Designing a minibinder against a Brassica MADS-box protein

Let's begin with the surface our binder covers. It belongs to a MADS-box domain-containing protein from Brassica, and it consists of a long helix, an exposed beta strand beside it, and further helices beyond that strand. The binder has 65 residues, arranged as three strands and a helix. Every structure and outcome here is computed, so each verdict reflects a prediction about the interface, with no experiment behind it.

Here is the target, which may be just one domain of the protein: MNEDYVENLRHRTSKYLAAMKALEKKADKIAELCDAQVGVICYPTDNLTPLFYGRPSLRKVVEKYLSDDLGDNLASLNQLLDTIDLDNLSKNELRGLRDSLRKLHEELAQAKAKLAQNQD

And here is the starting binder: QRRLRIFVELEYDEDNPDEVEEVEAEYEYEDEGELAASLAASLISLAASALLKFGGTIRIFILVN

The two are predicted to dock like this:
Amino acid sequence: MNEDYVENLRHRTSKYLAAMKALEKKADKIAELCDAQVGVICYPTDNLTPLFYGRPSLRKVVEKYLSDDLGDNLASLNQLLDTIDLDNLSKNELRGLRDSLRKLHEELAQAKAKLAQNQD
Amino acid sequence: QRRLRIFVELEYDEDNPDEVEEVEAEYEYEDEGELAASLAASLISLAASALLKFGGTIRIFILVN
């Protein structure tokens, strides 16, 4: 084992965890002051552990975000969420969730752009 | 009725290491969301600072009832 690599990883991990704690603290403050639901997903590089933060929970925040945009497709949303354990995601599961959210986001972006066109 | 709904994805730009690129953003504000918007901007700024140090991607969801 390269000792410089191990020491560098421990140092980066410590600084990363401190930065993520600061994000969590800020997110907690927003949730408390604004009666808000807040979710943060951080996927760093270089073997650092991803952060999955949510208040009240990441699952509930993602459910709410998606349900507001899906409307009548609530059954499809529930099926997606039942297949994903948001509290214990693997790297492959996180990639799948990211891809699903990106696809949904693209559909919403197209709808929003269409509405802006019609208002002009 | 009145609500704030924010989704932001921030990604570290390997081609410009001093910058963080906002890849996807959806901001939906209603009246009287000024405090929440200000705090949201602060969280997004903190997240961008973290990305400059550690790389990767951060996604943020903020939903105000």

The binder's third strand pairs with the target's strand from Q37 to Y43. Its helix lies along the target's long helix, from K15 to C34, and its first two strands reach toward the target's Y65, D69 and R102. Each mutant is made from, and compared with, the best design so far, which we'll call the template.

(1) We start with D18E, in a binder loop where the aspartate has no steady contact with the target. Predicted affinity stays about the same. The glutamate finds no partner either, as we might expect when the same charge merely gains a little reach away from the interface. We keep the starting template.

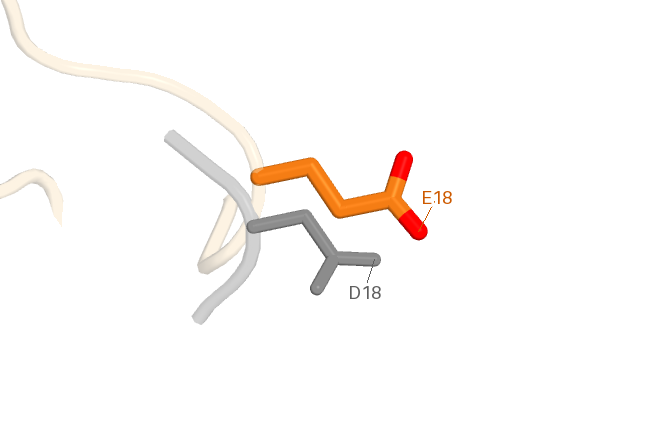
The binder's D18E, with no target residue near enough to draw; in the close-ups, the old side chain is gray, the new one orange and target residues blue. The close-ups each come from a single predicted structure, whose polar contacts are dashed; only those that persist from model to model count as bonds in the text.

(2) Next comes F54Y, on the binder's helix. The phenylalanine rests against the target's K15, Y16 and L48, and its backbone hydrogen-bonds to the target's T45. Computed binding holds level. Tyrosine keeps those contacts, reaches the target's R12 and adds hydrogen bonds to the backbone of Y16 and T45, while the binder's L35 slips off the target's C34. Either ring seems to serve, and the template stays.

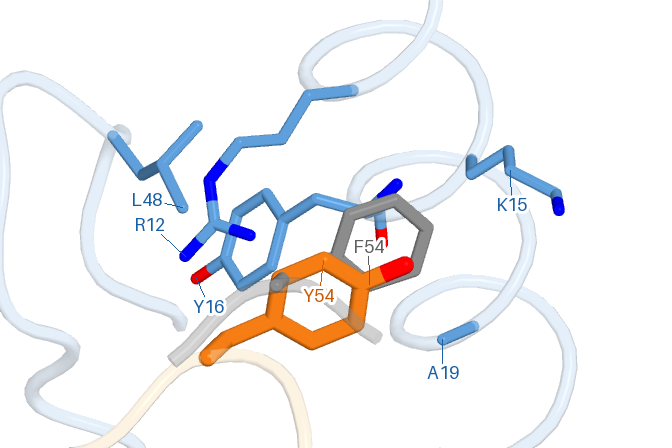
The binder's F54Y beside target residues R12, K15, Y16, A19 and L48.

(3) On the same helix we try L43F, where leucine lies against the target's L23, K26 and I30. This is predicted to leave binding much as it was. The ring also reaches the target's A27 and V40, but the binder's S42 and I62 lose packing against the target's K26 and I30. The patch apparently accepts a larger hydrophobic group at some cost to its neighbours. Leucine stays.

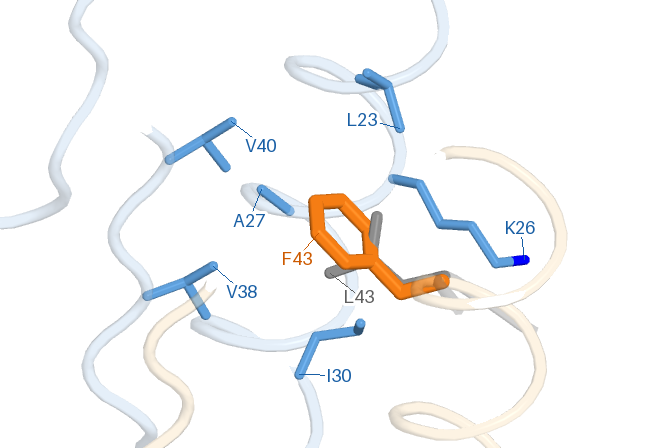
The binder's L43F among target residues L23, K26, A27, I30, V38 and V40.

(4) Now consider F7H, on the binder's first strand, where phenylalanine leans on the target's Y65. We see no real change in predicted affinity. Histidine still leans on that tyrosine and also hydrogen-bonds to it, so a smaller, more polar ring seems an even trade. We don't carry it forward.

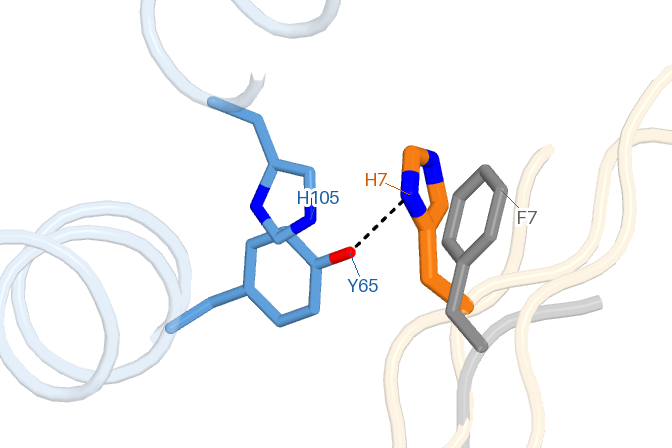
The binder's F7H with the target's Y65 and H105.

(5) R59I takes us to the binder's third strand. The arginine pairs through its backbone with the target's I41, and both packs against and hydrogen-bonds to the target's R98. It also sits near the positive charges of R98 and R102. Predicted affinity rises. Isoleucine gives up the hydrogen bond to R98 but keeps the packing and the strand pairing. The likely gain is relief from charge repulsion, perhaps helped by isoleucine's preference for strands. This mutant becomes the template.

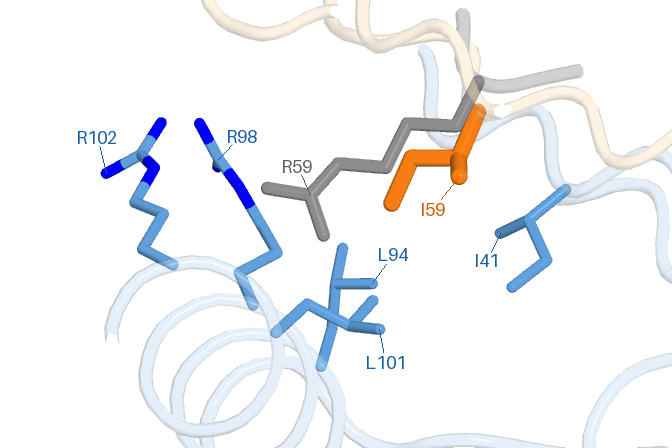
The binder's R59I with target residues I41, L94, R98, L101 and R102.

(6) Next door is I60N, where the binder's isoleucine only grazes the target's G39 and V40. Computed binding goes down. Asparagine pairs through its backbone with the target's I41, and hydrogen-bonds to and packs against the target's Y43, while the binder's L43 loses the target's L23. So new hydrogen bonds needn't mean a better design. Isoleucine may support the strand and the packing around it in a way a small polar residue cannot, and we retain it.

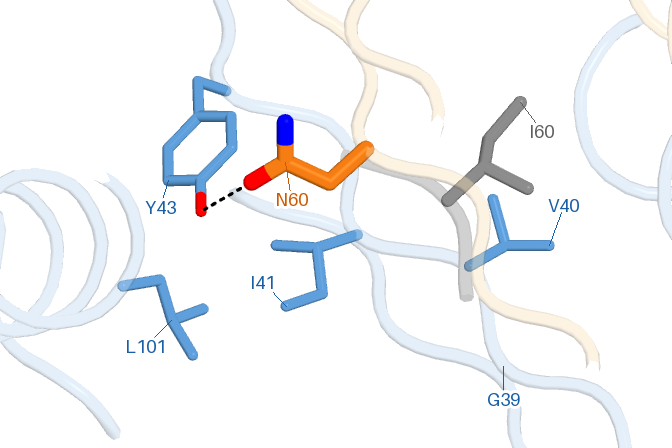
The binder's I60N near target residues G39, V40, I41, Y43 and L101.

(7) On the binder's second strand we make V23I, replacing a valine that just brushes the target's R102. Predicted affinity is essentially unchanged. Isoleucine makes the same glancing contact, so its extra carbon seems to find little to do. The template stands.

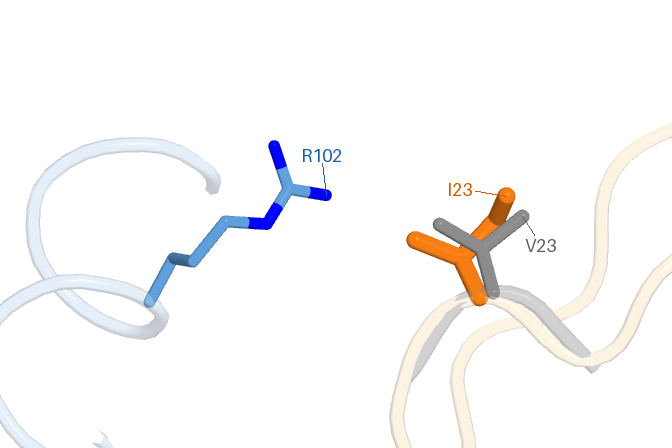
The binder's V23I beside the target's R102.

(8) We return to the binder's helix for L46F, whose leucine sits against the target's A22 and L23. Computed binding hardly moves. Phenylalanine spreads onto the target's A19 and K26 as well, but the binder's L43 loses its contact with K26. The bigger ring may largely redistribute the packing, and we keep leucine.

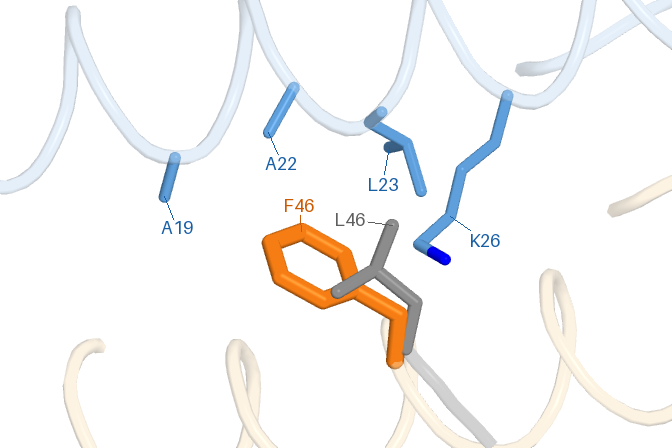
The binder's L46F against target residues A19, A22, L23 and K26.

(9) This mutant combines V23I, A37V and N65D. In the binder, V23 skims the target's R102, A37 on the helix has no steady target contact, and the terminal N65 only just meets the target's K64. Together they leave predicted affinity about where it was. I23 and V37 add no contacts, D65 forms a salt bridge with K64, and the binder's E26 gains a hydrogen bond to the target's H105. A salt bridge at an exposed chain end may be worth little. None of these replacements is kept.

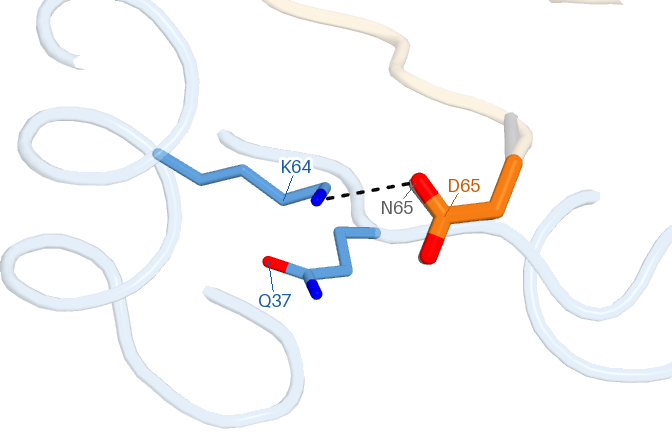
The binder's N65D with the target's Q37 and K64.

(10) With L43K we revisit the binder leucine that covers the target's L23, K26 and I30. Predicted affinity falls sharply. Lysine holds on to I30 alone, and along the binder's helix L39 loses the target's I30, S42 its hydrogen bond to the target's K26, and L46 the target's A22. New contacts elsewhere, including a salt bridge from the binder's E11 to the target's R102, don't compensate. Since phenylalanine was tolerated, the likely trouble is a positive charge on a hydrophobic patch beside K26. The template is unchanged.

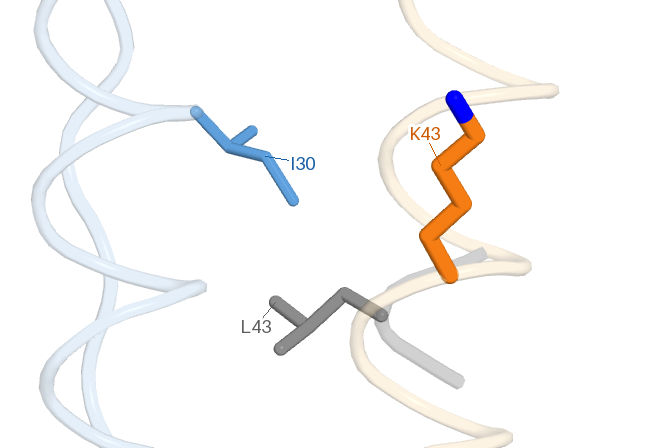
The binder's L43K with the target's I30, the old binder laid onto the new pose.

(11) Now we take A48K, V64I and N65D together. The binder's A48, on the helix, has no steady target contact; V64, on the third strand, packs against the target's A36; and N65 grazes the target's K64. The combination is predicted to boost binding. K48 makes no steady contact, I64 still rests on A36, and D65 bridges to K64, although near the like charge of the target's D68. The binder's F54 also reaches the target's R12. That contact and the salt bridge both appeared in mutant 9 without a gain, so the contacts don't explain this result, and no single replacement earns the credit. All three enter the template.

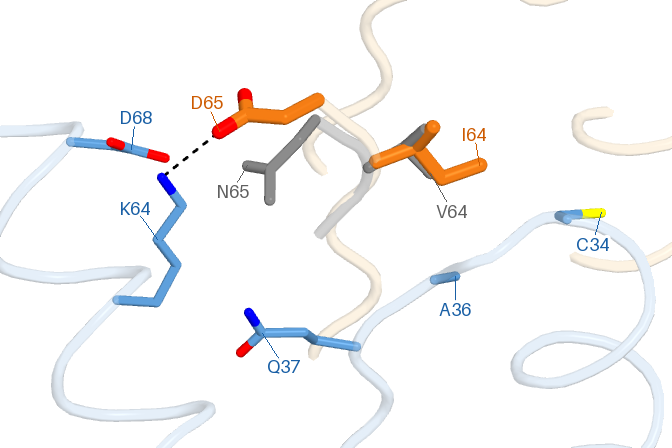
The binder's V64I and N65D with target residues C34, A36, Q37, K64 and D68.

(12) Next we combine R5E, L43R and D65K. The binder's R5, on the first strand, packs on the target's Y65, hydrogen-bonds to its backbone and forms a salt bridge with the target's D69. The binder's L43 covers the target's L23, K26 and I30, and its D65 pairs with the target's K64. Computed binding goes down steeply. The mutant cannot be placed reliably on the target, so we have no new contacts to read. Reversing the charges in these salt bridges could hurt, as could arginine where lysine already fared poorly, but we can't divide the blame. We keep the template.

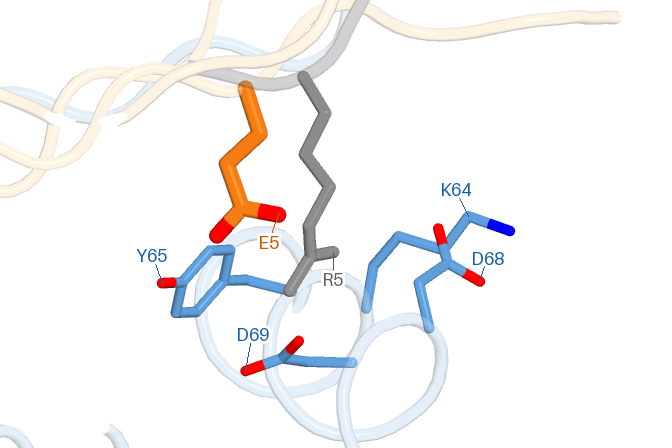
The binder's R5E with target residues K64, Y65, D68 and D69, the mutant laid onto the template's pose.

(13) V23I comes up on the current template, where this second-strand valine still only brushes the target's R102. Predicted affinity neither rises nor falls appreciably. Isoleucine skims the target's R98 too, but apparently too lightly to matter, and valine remains.

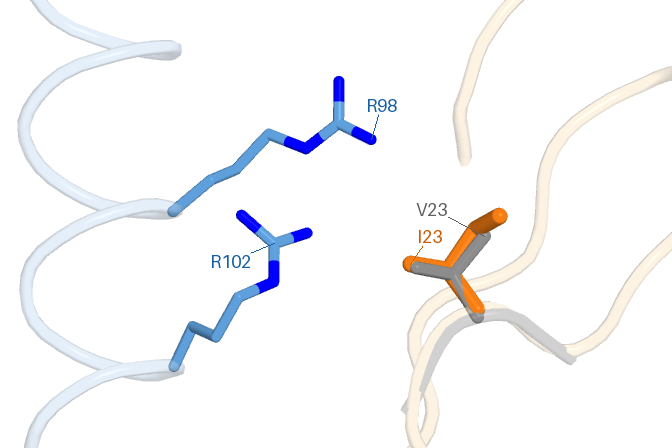
The binder's V23I near the target's R98 and R102.

(14) We also retry D18E, at the binder's loop aspartate that has no steady target contact. Computed binding stays put. Glutamate again engages nothing on the target, and we leave it behind.

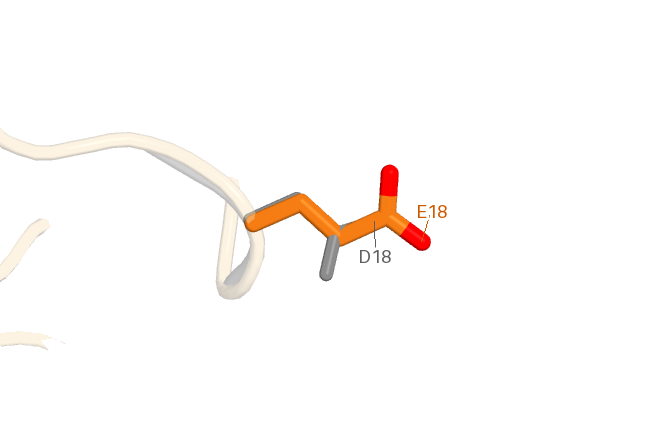
The binder's D18E, with no target residue close enough to draw.

(15) V8A trims a valine on the binder's first strand that makes no lasting contact with the target. The replacement is predicted to make little difference to binding. Alanine has no steady contact either, which suggests the interface doesn't depend on this side chain. The template stays.

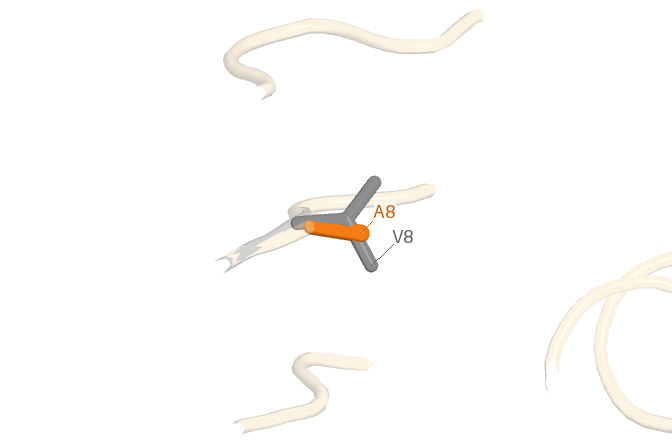
The binder's V8A, with no target residue within drawing range.

(16) In the binder's helix, A36P replaces an alanine that touches the target's C34. Predicted affinity holds steady. Proline keeps that contact, and the binder's I64 now reaches C34 too. Proline often disrupts helices, but this position is near the helix's start, where it is usually easier to accommodate. We stay with alanine.

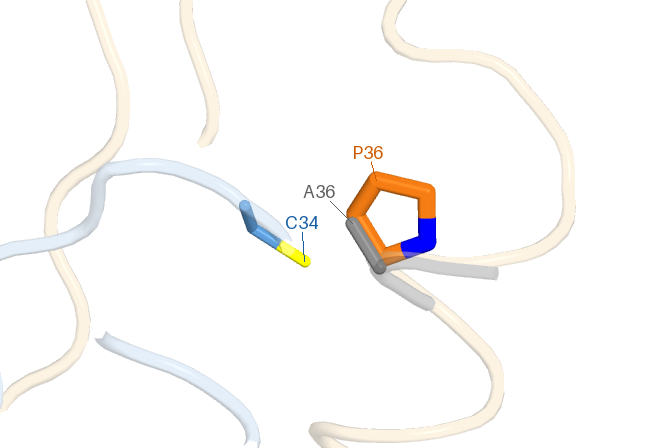
The binder's A36P against the target's C34.

(17) Here we have S42T, A50F and F61S. On the binder's helix, S42 packs against and hydrogen-bonds to the target's K26, and A50 lightly meets the target's A19 and M20. On the third strand, F61 pairs with the target's G39 and packs on G39, V61, V62 and Y65. This set is predicted to diminish binding. F50 gains broad contact with the target's Y16, A19, M20, L23 and C42, but T42 hardly reaches K26, and S61 keeps only the backbone pairing. The binder's F7 also loses the target's L101 and H105. Removing the ring at 61 plausibly leaves a hydrophobic gap, though no mutant tests that alone. The template stands.

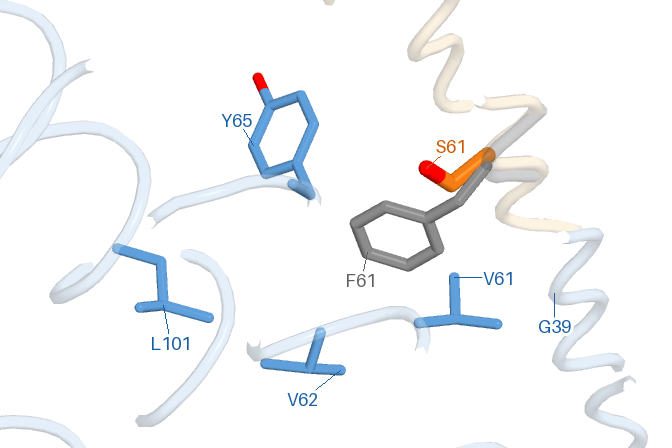
The binder's F61S with target residues G39, V61, V62, Y65 and L101.

The best design overall is therefore mutant 11, carrying A48K, R59I, V64I and N65D, and its predicted affinity is far above that of the start.

Its sequence is: QRRLRIFVELEYDEDNPDEVEEVEAEYEYEDEGELAASLAASLISLAKSALLKFGGTIIIFILID

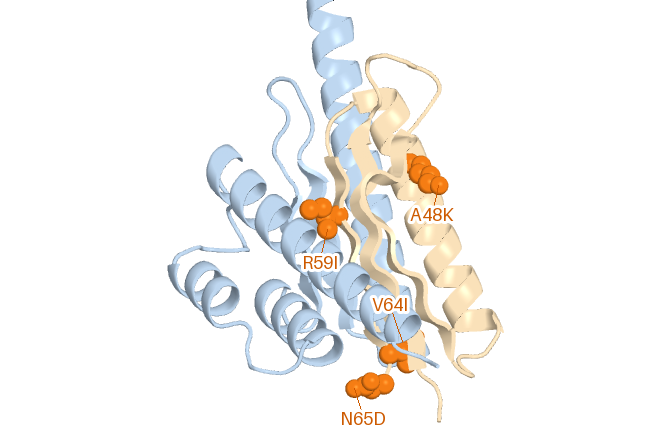
The whole final complex, with the target pale blue, the binder pale orange and side chains that differ from the start as orange spheres.

So what does this target want? The predictions favor a binder strand that pairs with the target's Q37 to Y43 through binder positions 57, 59, 61 and 63, with largely hydrophobic side chains. They prefer isoleucine to arginine at binder position 59, near the target's R98 and R102, and isoleucine to asparagine at 60. The binder's F61, which covers the target's G39, V61, V62 and Y65, is probably worth keeping.

Along the binder's helix, they favor leucine or phenylalanine at 43 and 46, against the target's A22, L23, K26 and I30, and an aromatic ring at 54, by the target's K15 and Y16. Around the rim, the best model matches charges: the binder's R5 meets the target's D69, its E9 and E11 meet the target's R98, and its D65 meets the target's K64, though none of these pairs is shown to help on its own.

Above all, the predictions argue against positive charge at binder position 43 or 59. They also give us little reason to add bulk or hydrogen bonds for their own sake, since extra contacts often come with no gain in computed binding.